# Designing a minibinder against PhoB

The target is PhoB, an OmpR-family phosphate regulon response regulator from Sphingobacteriaceae.

Target sequence: MKRTNILVIEDDHAIRDIVSYVLWSEGYDVLTCDTLEPLEQIAACRPELIVLDEWINAREGTMLCKEIKKIHQLARVPVIILSTASDIEQIALSCKADGFVHKPFDVDVLLAEIKKCLTKNADAISHQ

Starting design, a 63-residue minibinder: QSRRERRLRLFRRFLAVLARDHNLSPEQYEQYEEEFERLFGLDDEWARRRGGRRRRRRRRRRR

Folding the sequences together gives this model.
Amino acid sequence: MKRTNILVIEDDHAIRDIVSYVLWSEGYDVLTCDTLEPLEQIAACRPELIVLDEWINAREGTMLCKEIKKIHQLARVPVIILSTASDIEQIALSCKADGFVHKPFDVDVLLAEIKKCLTKNADAISHQ
Amino acid sequence: QSRRERRLRLFRRFLAVLARDHNLSPEQYEQYEEEFERLFGLDDEWARRRGGRRRRRRRRRRR
Repeated sequence: MKRTNILVIEDDHAIRDIVSYVLWSEGYDVLTCDTLEPLEQIAACRPELIVLDEWINAREGTMLCKEIKKIHQLARVPVIILSTASDIEQIALSCKADGFVHKPFDVDVLLAEIKKCLTKNADAISHQ
Repeated sequence: QSRRERRLRLFRRFLAVLARDHNLSPEQYEQYEEEFERLFGLDDEWARRRGGRRRRRRRRRRR
């Protein structure tokens, strides 16, 4: 049985380990990146969805989200932003992220956002 | 069951898996606990209070 491949982009190892455990326990294949990887290497992982922390190594994850959307191999991959920002919806819209989750969050909220983004992506592909 | 109880069960399961692969120092344990609380909130009362003083901002974000 094929598992959906999710990439978690986060520079804090504790957050990476925690989020990875949660997603793995729900049946996903999880890869992690601390954002020092070139986008080419990220694309080689062939992620089907990306969970991206808004603040990574003192830079905005929104910049990375915009770069991801410009890469042919990654442009159609859903990106979900995790953030404590009160205006996260506006932030996600500005970088063309496909979803967002406010911290702190219930695990079920993240899982539902992931499923929603994967479903919309599958529908979009079938219409092309 | 309360949200707190579900979150504590999740944290304990996470730690059990992590401890199989790592020897955790007290400092590492505290770091995981702190980040777990930031991600999932262990106290709904704390979350309700942050609105008026949000600024406490600082916290936590890396730069």

All structures and outcomes here come from a computational model and remain unverified by experiment.

## Helix 1 and the target's Tyr21

The first mutant carries L10A. In the starting design, which is the current lead, the binder's Leu10 rests against the target's Tyr21 and Val22. After L10A, the binder likely binds far more loosely. The model no longer places it with confidence, so there are no new contacts to read. Alanine is probably too short to cover the nonpolar surface that leucine reaches.

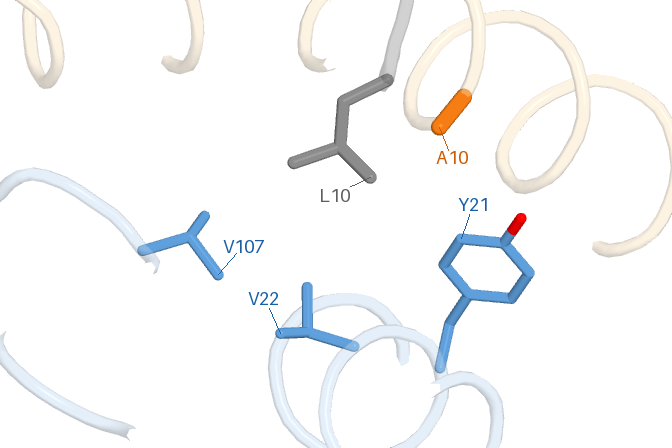
L10A overlaid on the earlier pose, with the old side chain gray, the new one orange, and the target's Tyr21, Val22 and Val107 blue. Dashes in these pictures mark polar contacts in a single prediction; the text goes by what most predictions agree on, which may be fewer bonds.

## Helix 2 and the loop that follows

The next mutant combines Q31W, F40M and R61V. The binder's Gln31 touches the target's Ala14, Phe40 lies against its Ile18, Val22, Phe105 and Val107, and Arg61 only grazes its Trp55. Together, these edits probably impair binding severely. No reliable pose emerges. Replacing a rigid ring with flexible methionine could loosen the hydrophobic center of the interface, but the other edits may share the blame.

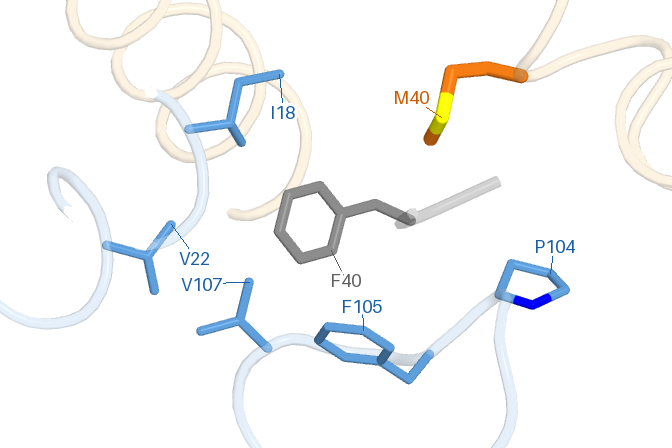
F40M overlaid on the earlier pose, near the target's Ile18, Val22, Phe105 and Val107.

Now take E37I, R38A and F40R. On the binder, Glu37 has no lasting contact, Arg38 brushes the target's Lys103 and Pro104, and Phe40 occupies the hydrophobic patch just described. Predicted affinity drops sharply, and the binder's placement becomes uncertain. Burying arginine's charge among nonpolar side chains is a plausible cause, although this mutant cannot separate it from the other changes.

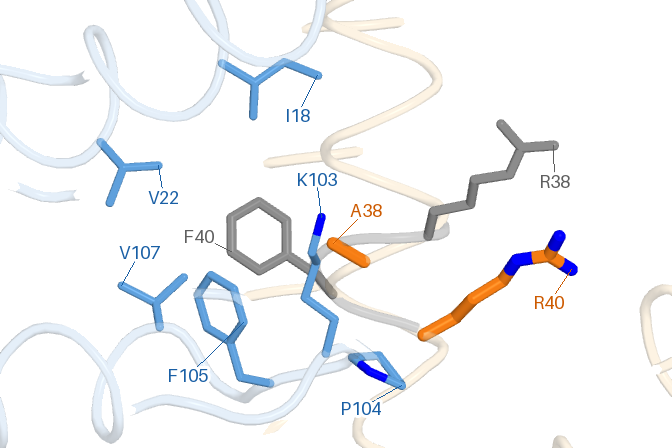
F40R and R38A overlaid on the earlier pose, with the target's Ile18, Val22, Lys103, Pro104, Phe105 and Val107.

Let's turn to E35F, F40Y and R50D. The binder's Glu35 lies against the target's Ala14 and Ile15, close to the like charge of Asp12. Phe40 is in its patch, and Arg50 makes no steady contact. This set is predicted to hurt binding badly, and it yields no dependable pose. Tyrosine may bring a hydroxyl where it has no partner, or phenylalanine may be too large for position 35; neither is tested alone.

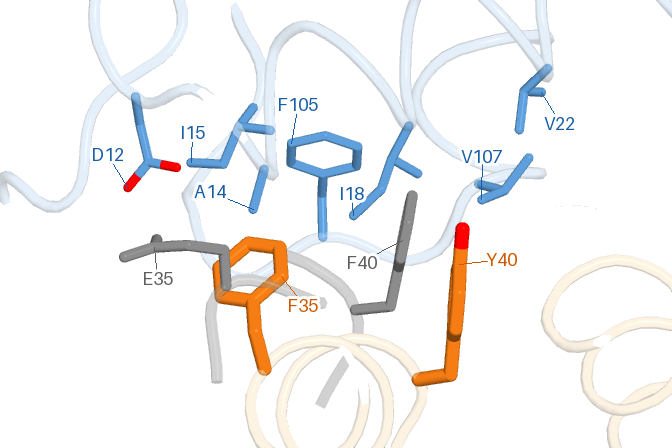
F40Y and E35F, with the target's Asp12, Ala14, Ile15, Ile18 and Phe105.

G41W changes a binder loop glycine that only skims the target's Pro104. With G41W, the binder is expected to bind much less tightly. The model cannot settle on a pose. Tryptophan's bulk may crowd the target's loop or distort the binder's own, right beside Phe40.

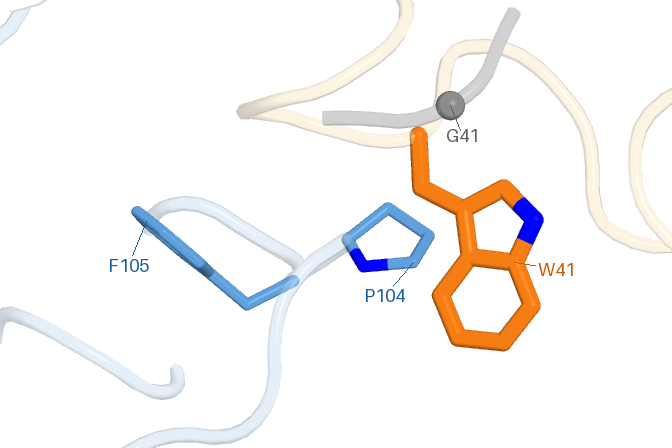
G41W beside the target's Pro104 and Phe105.

The following mutant has L39P, R61H and R62K. The binder's Leu39 contacts the target's Ile15, Ile18, Lys103 and Phe105, and its backbone hydrogen-bonds to that of Phe105. Both arginines merely graze the target's Trp55. After these edits, the binder likely binds far more weakly, with no trustworthy pose. Proline is the natural suspect, though it is not isolated: it lacks a backbone NH, disturbs helices and cannot match leucine's reach.

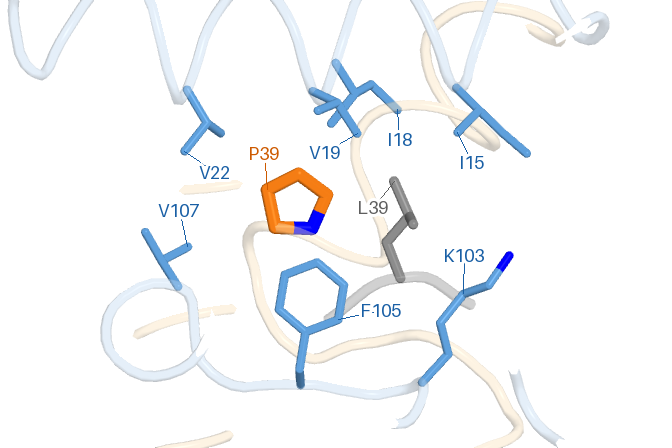
L39P overlaid on the earlier pose, among the target's Ile15, Ile18, Lys103 and Phe105.

## The face of the target's helix, from Asp12 to Val22

Y32V replaces a binder tyrosine that covers the target's Ala14, Asp17 and Ile18 and hydrogen-bonds to Asp17. This edit probably impairs binding greatly. The complex can no longer be modelled with confidence. Valine has neither the broad ring nor the hydroxyl, and it suits helices less well, so several losses may add up.

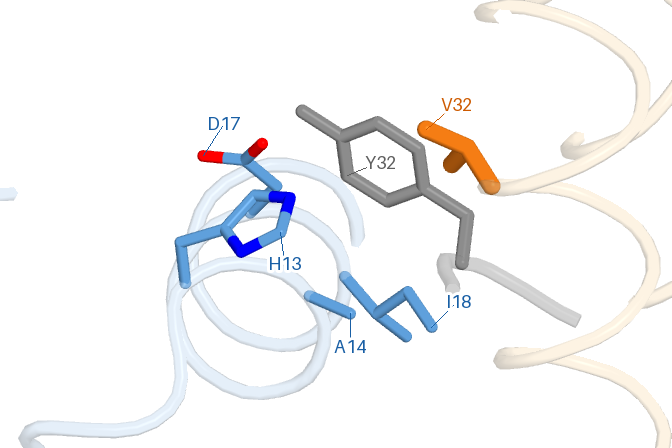
Y32V with the target's His13, Ala14, Asp17 and Ile18.

L10H returns to the binder leucine that sits against the target's Tyr21 and Val22. Computed affinity falls steeply, and again the pose is unresolved. Histidine is much larger than alanine, but it is polar. Taken together, the two mutants suggest that this position needs both size and hydrophobicity.

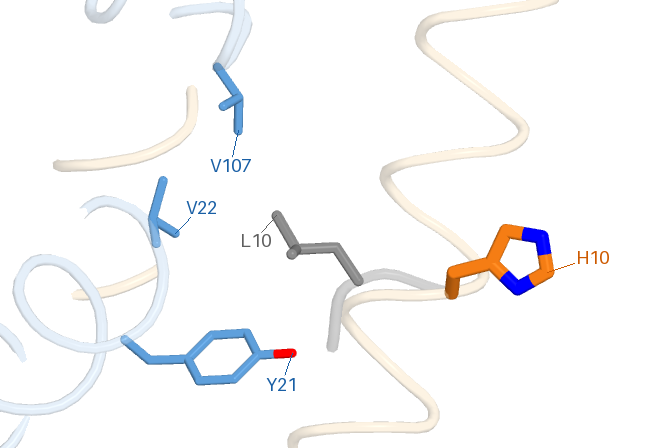
L10H overlaid on the earlier pose, near the target's Tyr21, Val22 and Val107.

Let's look at E35A. The binder's Glu35 touches the target's Ala14 and Ile15 while holding a negative charge near Asp12. The edit is predicted to help binding, and this mutant becomes the current lead. Ala35 keeps the contacts with Ala14 and Ile15, although the binder's Gln31 eases away from Ala14. The gain likely comes from removing charge repulsion while retaining a small, helix-friendly side chain. The earlier phenylalanine also removed the charge, but came with more bulk and other edits.

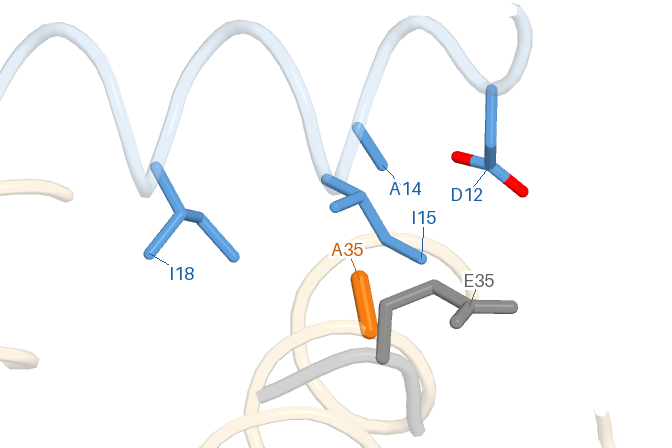
E35A with the target's Asp12, Ala14, Ile15 and Ile18.

## Around the target's loop, from Lys103 to Asp106

R7N, L24V and Q31R are made together on the lead carrying E35A. The binder's Arg7 and Leu24 have no steady target contact, and Gln31 lightly touches the target's His13 and Ala14. With these edits, the binder is expected to bind about as tightly, so the lead stays.

Asn7 now hydrogen-bonds to the target's Asp106 and to the backbone of Val107, and also rests on Val107. Val24 and Arg31 behave like their predecessors. Elsewhere in the binder, Leu10 reaches Val107, and Phe11 meets Ile18 as Phe36 leaves it. The contacts do not explain why the new hydrogen bonds bring no net gain.

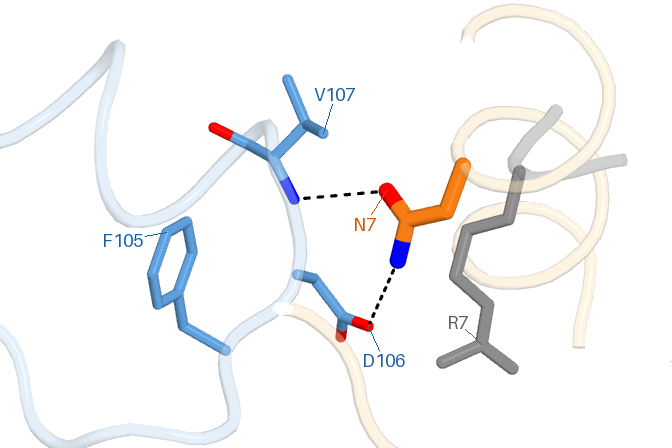
R7N with the target's Phe105, Asp106 and Val107.

G41N alters the binder glycine that skims the target's Pro104. After G41N, the binder likely binds as before, and the edit is not kept. Asn41 sits more fully against Pro104 but forms no hydrogen bond with the target. Unlike tryptophan, it seems small enough to fit here.

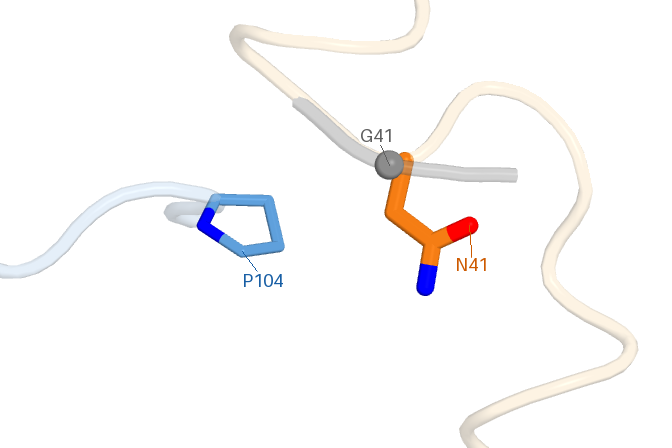
G41N next to the target's Pro104.

In the current lead, the binder's Arg38 forms a salt bridge with the target's Asp12, and R38K swaps it for lysine. This probably makes little difference to binding, and the lead is unchanged. Lys38 loses the bridge and only brushes the target's Ile15, Lys103 and Pro104. The bridge may be worth little because water competes for exposed charges, or the retained positive charge may suffice.

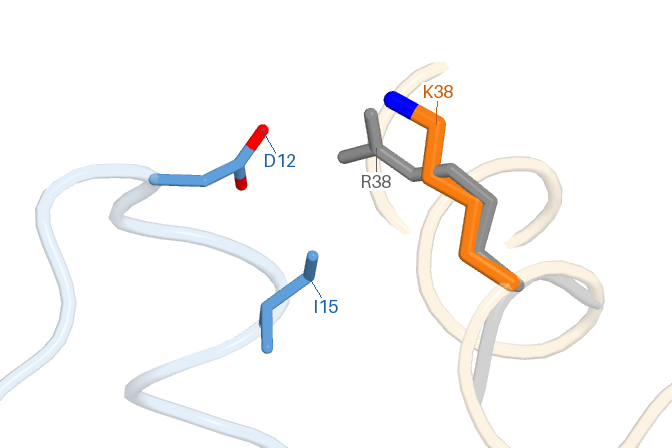
R38K near the target's Asp12 and Ile15.

The next mutant joins R3P, R7N and Q31R. The binder's Arg3 lies against the target's Asp106 and forms a salt bridge with it, Arg7 has no stable contact, and Gln31 grazes the target's His13 and Ala14. Predicted affinity goes up, and all three edits join E35A in the current lead.

Pro3 stays against Asp106 without the salt bridge, while Arg31 just brushes Ala14. Asn7 again touches Val107 and hydrogen-bonds to its backbone and to Asp106. The binder's Leu10 moves from the target's Tyr21 and Val22 to Val107, and Phe11 takes over from Phe36 at Ile18. Proline is often comfortable in a helix's first turn and may steady Asn7. However, the earlier mutant with R7N and Q31R also carried L24V, so the comparison does not isolate R3P.

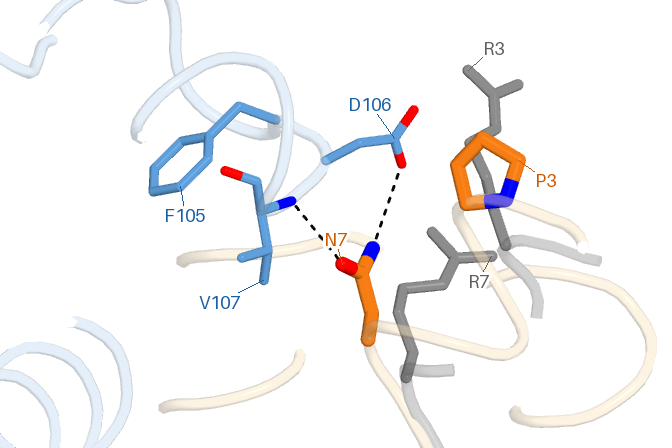
R7N and R3P with the target's Phe105, Asp106 and Val107.

## The hydrophobic patch at the target's Ile18 and Val107

Consider L10F, now that the binder's Leu10 rests on the target's Val107. The edit is predicted to leave binding essentially unchanged, and the lead keeps leucine. Phe10 contacts Val107 as well. A large nonpolar side chain appears to be enough, which fits the alanine and histidine results, although those came from the starting design.

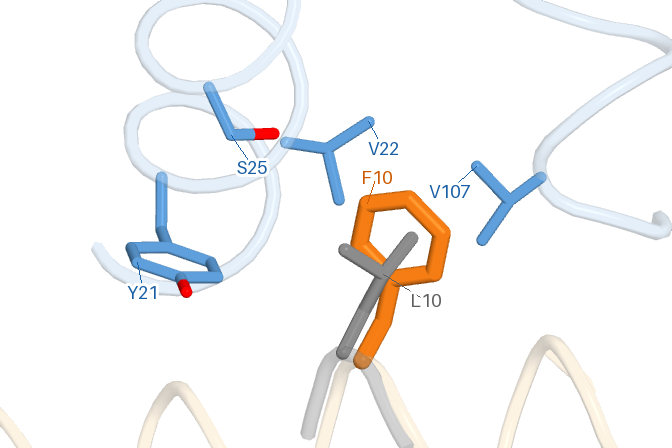
L10F with the target's Tyr21, Val22, Ser25 and Val107.

F40D changes only the binder's Phe40, which in this lead contacts the target's Ile18, Phe105 and Val107. With F40D, the binder is expected to bind far less tightly. No credible pose remains. Aspartate probably leaves the patch uncovered and puts a charge in nonpolar surroundings. This single edit supports what the methionine, arginine and tyrosine mutants could only suggest about the value of Phe40.

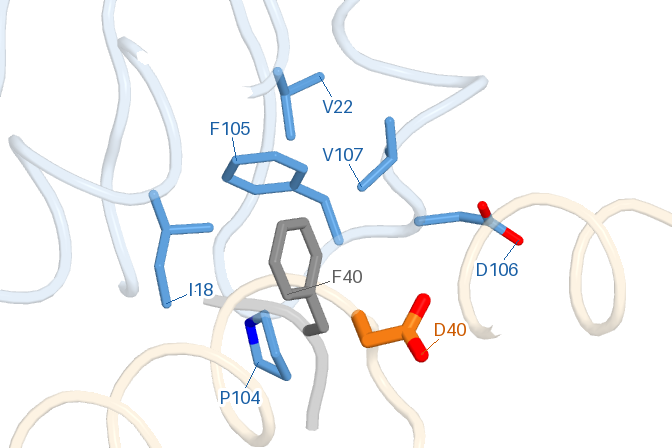
F40D overlaid on the earlier pose, with the target's Ile18, Phe105, Asp106 and Val107.

F11H replaces the binder phenylalanine that now leans on the target's Ile18. After F11H, the binder likely binds much more loosely, so the lead stands. His11 makes no lasting contact with the target. Its smaller, polar ring is presumably a poor partner for isoleucine, and it may also weaken the binder's own core.

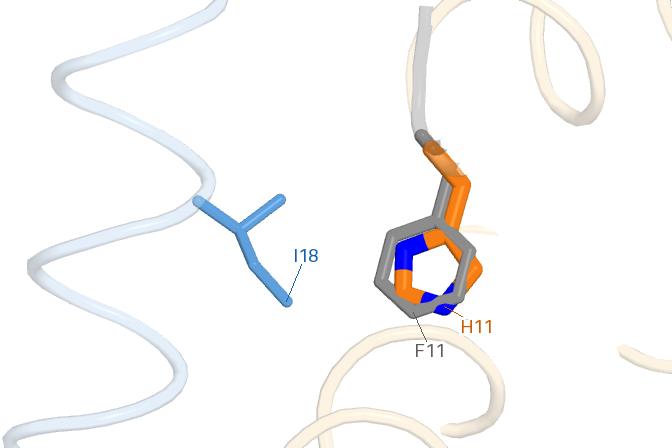
F11H beside the target's Ile18.

## The binder's residues around Asp106

P3Y edits the binder proline that sits against the target's Asp106. It probably impairs binding, and the lead keeps proline. Tyr3 still touches Asp106, but the binder's Asn7 loses its hydrogen bond to that residue. A compact, rigid side chain at position 3 may hold the start of the helix where Asn7 can make that bond.

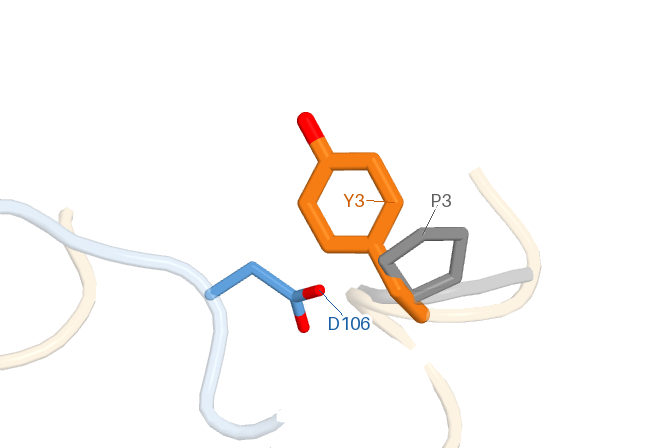
P3Y beside the target's Asp106.

G41N is now tested on the lead containing Pro3 and Asn7, where the binder's Gly41 still only skims the target's Pro104. Computed affinity rises, and the edit is kept. Asn41 lies along the target's Pro104, Phe105 and Asp106, hydrogen-bonds to Asp106, and makes a backbone-to-backbone hydrogen bond with Phe105. The same edit was neutral earlier, so the intervening changes have probably positioned the binder's loop to form these bonds. An edit's value can depend on the design that receives it.

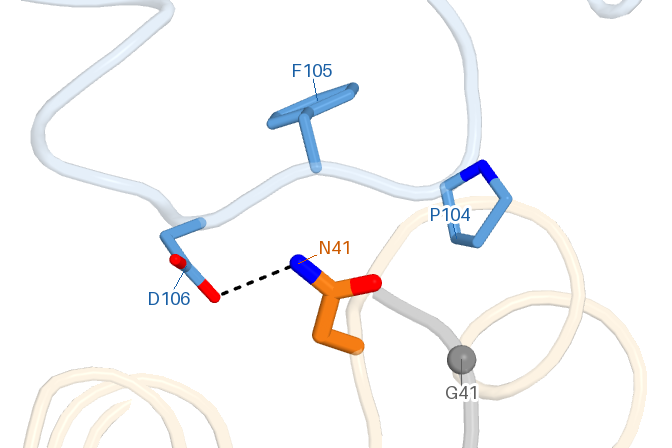
G41N with the target's Pro104, Phe105 and Asp106.

## The whole interface

This mutant is the best design overall. It carries R3P, R7N, Q31R, E35A and G41N, has a confidently modelled interface, and is predicted to bind far better than the starting design.

Final sequence: QSPRERNLRLFRRFLAVLARDHNLSPEQYERYEEAFERLFNLDDEWARRRGGRRRRRRRRRRR

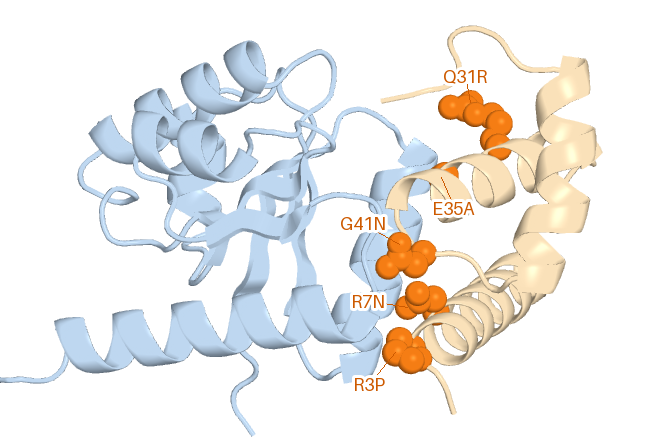
The final complex, with the target pale blue, the binder pale orange, and side chains that differ from the start as orange spheres.

The predictions favor a binder that covers the target's Ile15, Ile18, Phe105 and Val107 with large nonpolar side chains: phenylalanine at binder positions 11 and 40, leucine at 39, and leucine or phenylalanine at 10. The binder's Tyr32 adds a ring over the target's Ala14 and Ile18 and a hydrogen bond to Asp17. Its Arg13, Phe14 and Val17 contact the target's Tyr21, and its Arg6 forms salt bridges with Glu26 and Asp108, but these positions are untested.

Around that center, the predictions favor compact side chains: alanine at binder position 35 near the target's Asp12, and proline at 3 with asparagines at 7 and 41 near its Asp106. The asparagines hydrogen-bond to Asp106 and the neighboring backbone, and they seem to pay off only in the right setting. Position 38 accepts arginine or lysine.

The model disfavors small, polar or charged replacements in the hydrophobic center, valine in place of Tyr32, a negative charge beside the target's Asp12, and bulky rings at binder positions 3 and 41. Proline at 39 is also suspect, though it was only seen alongside other edits.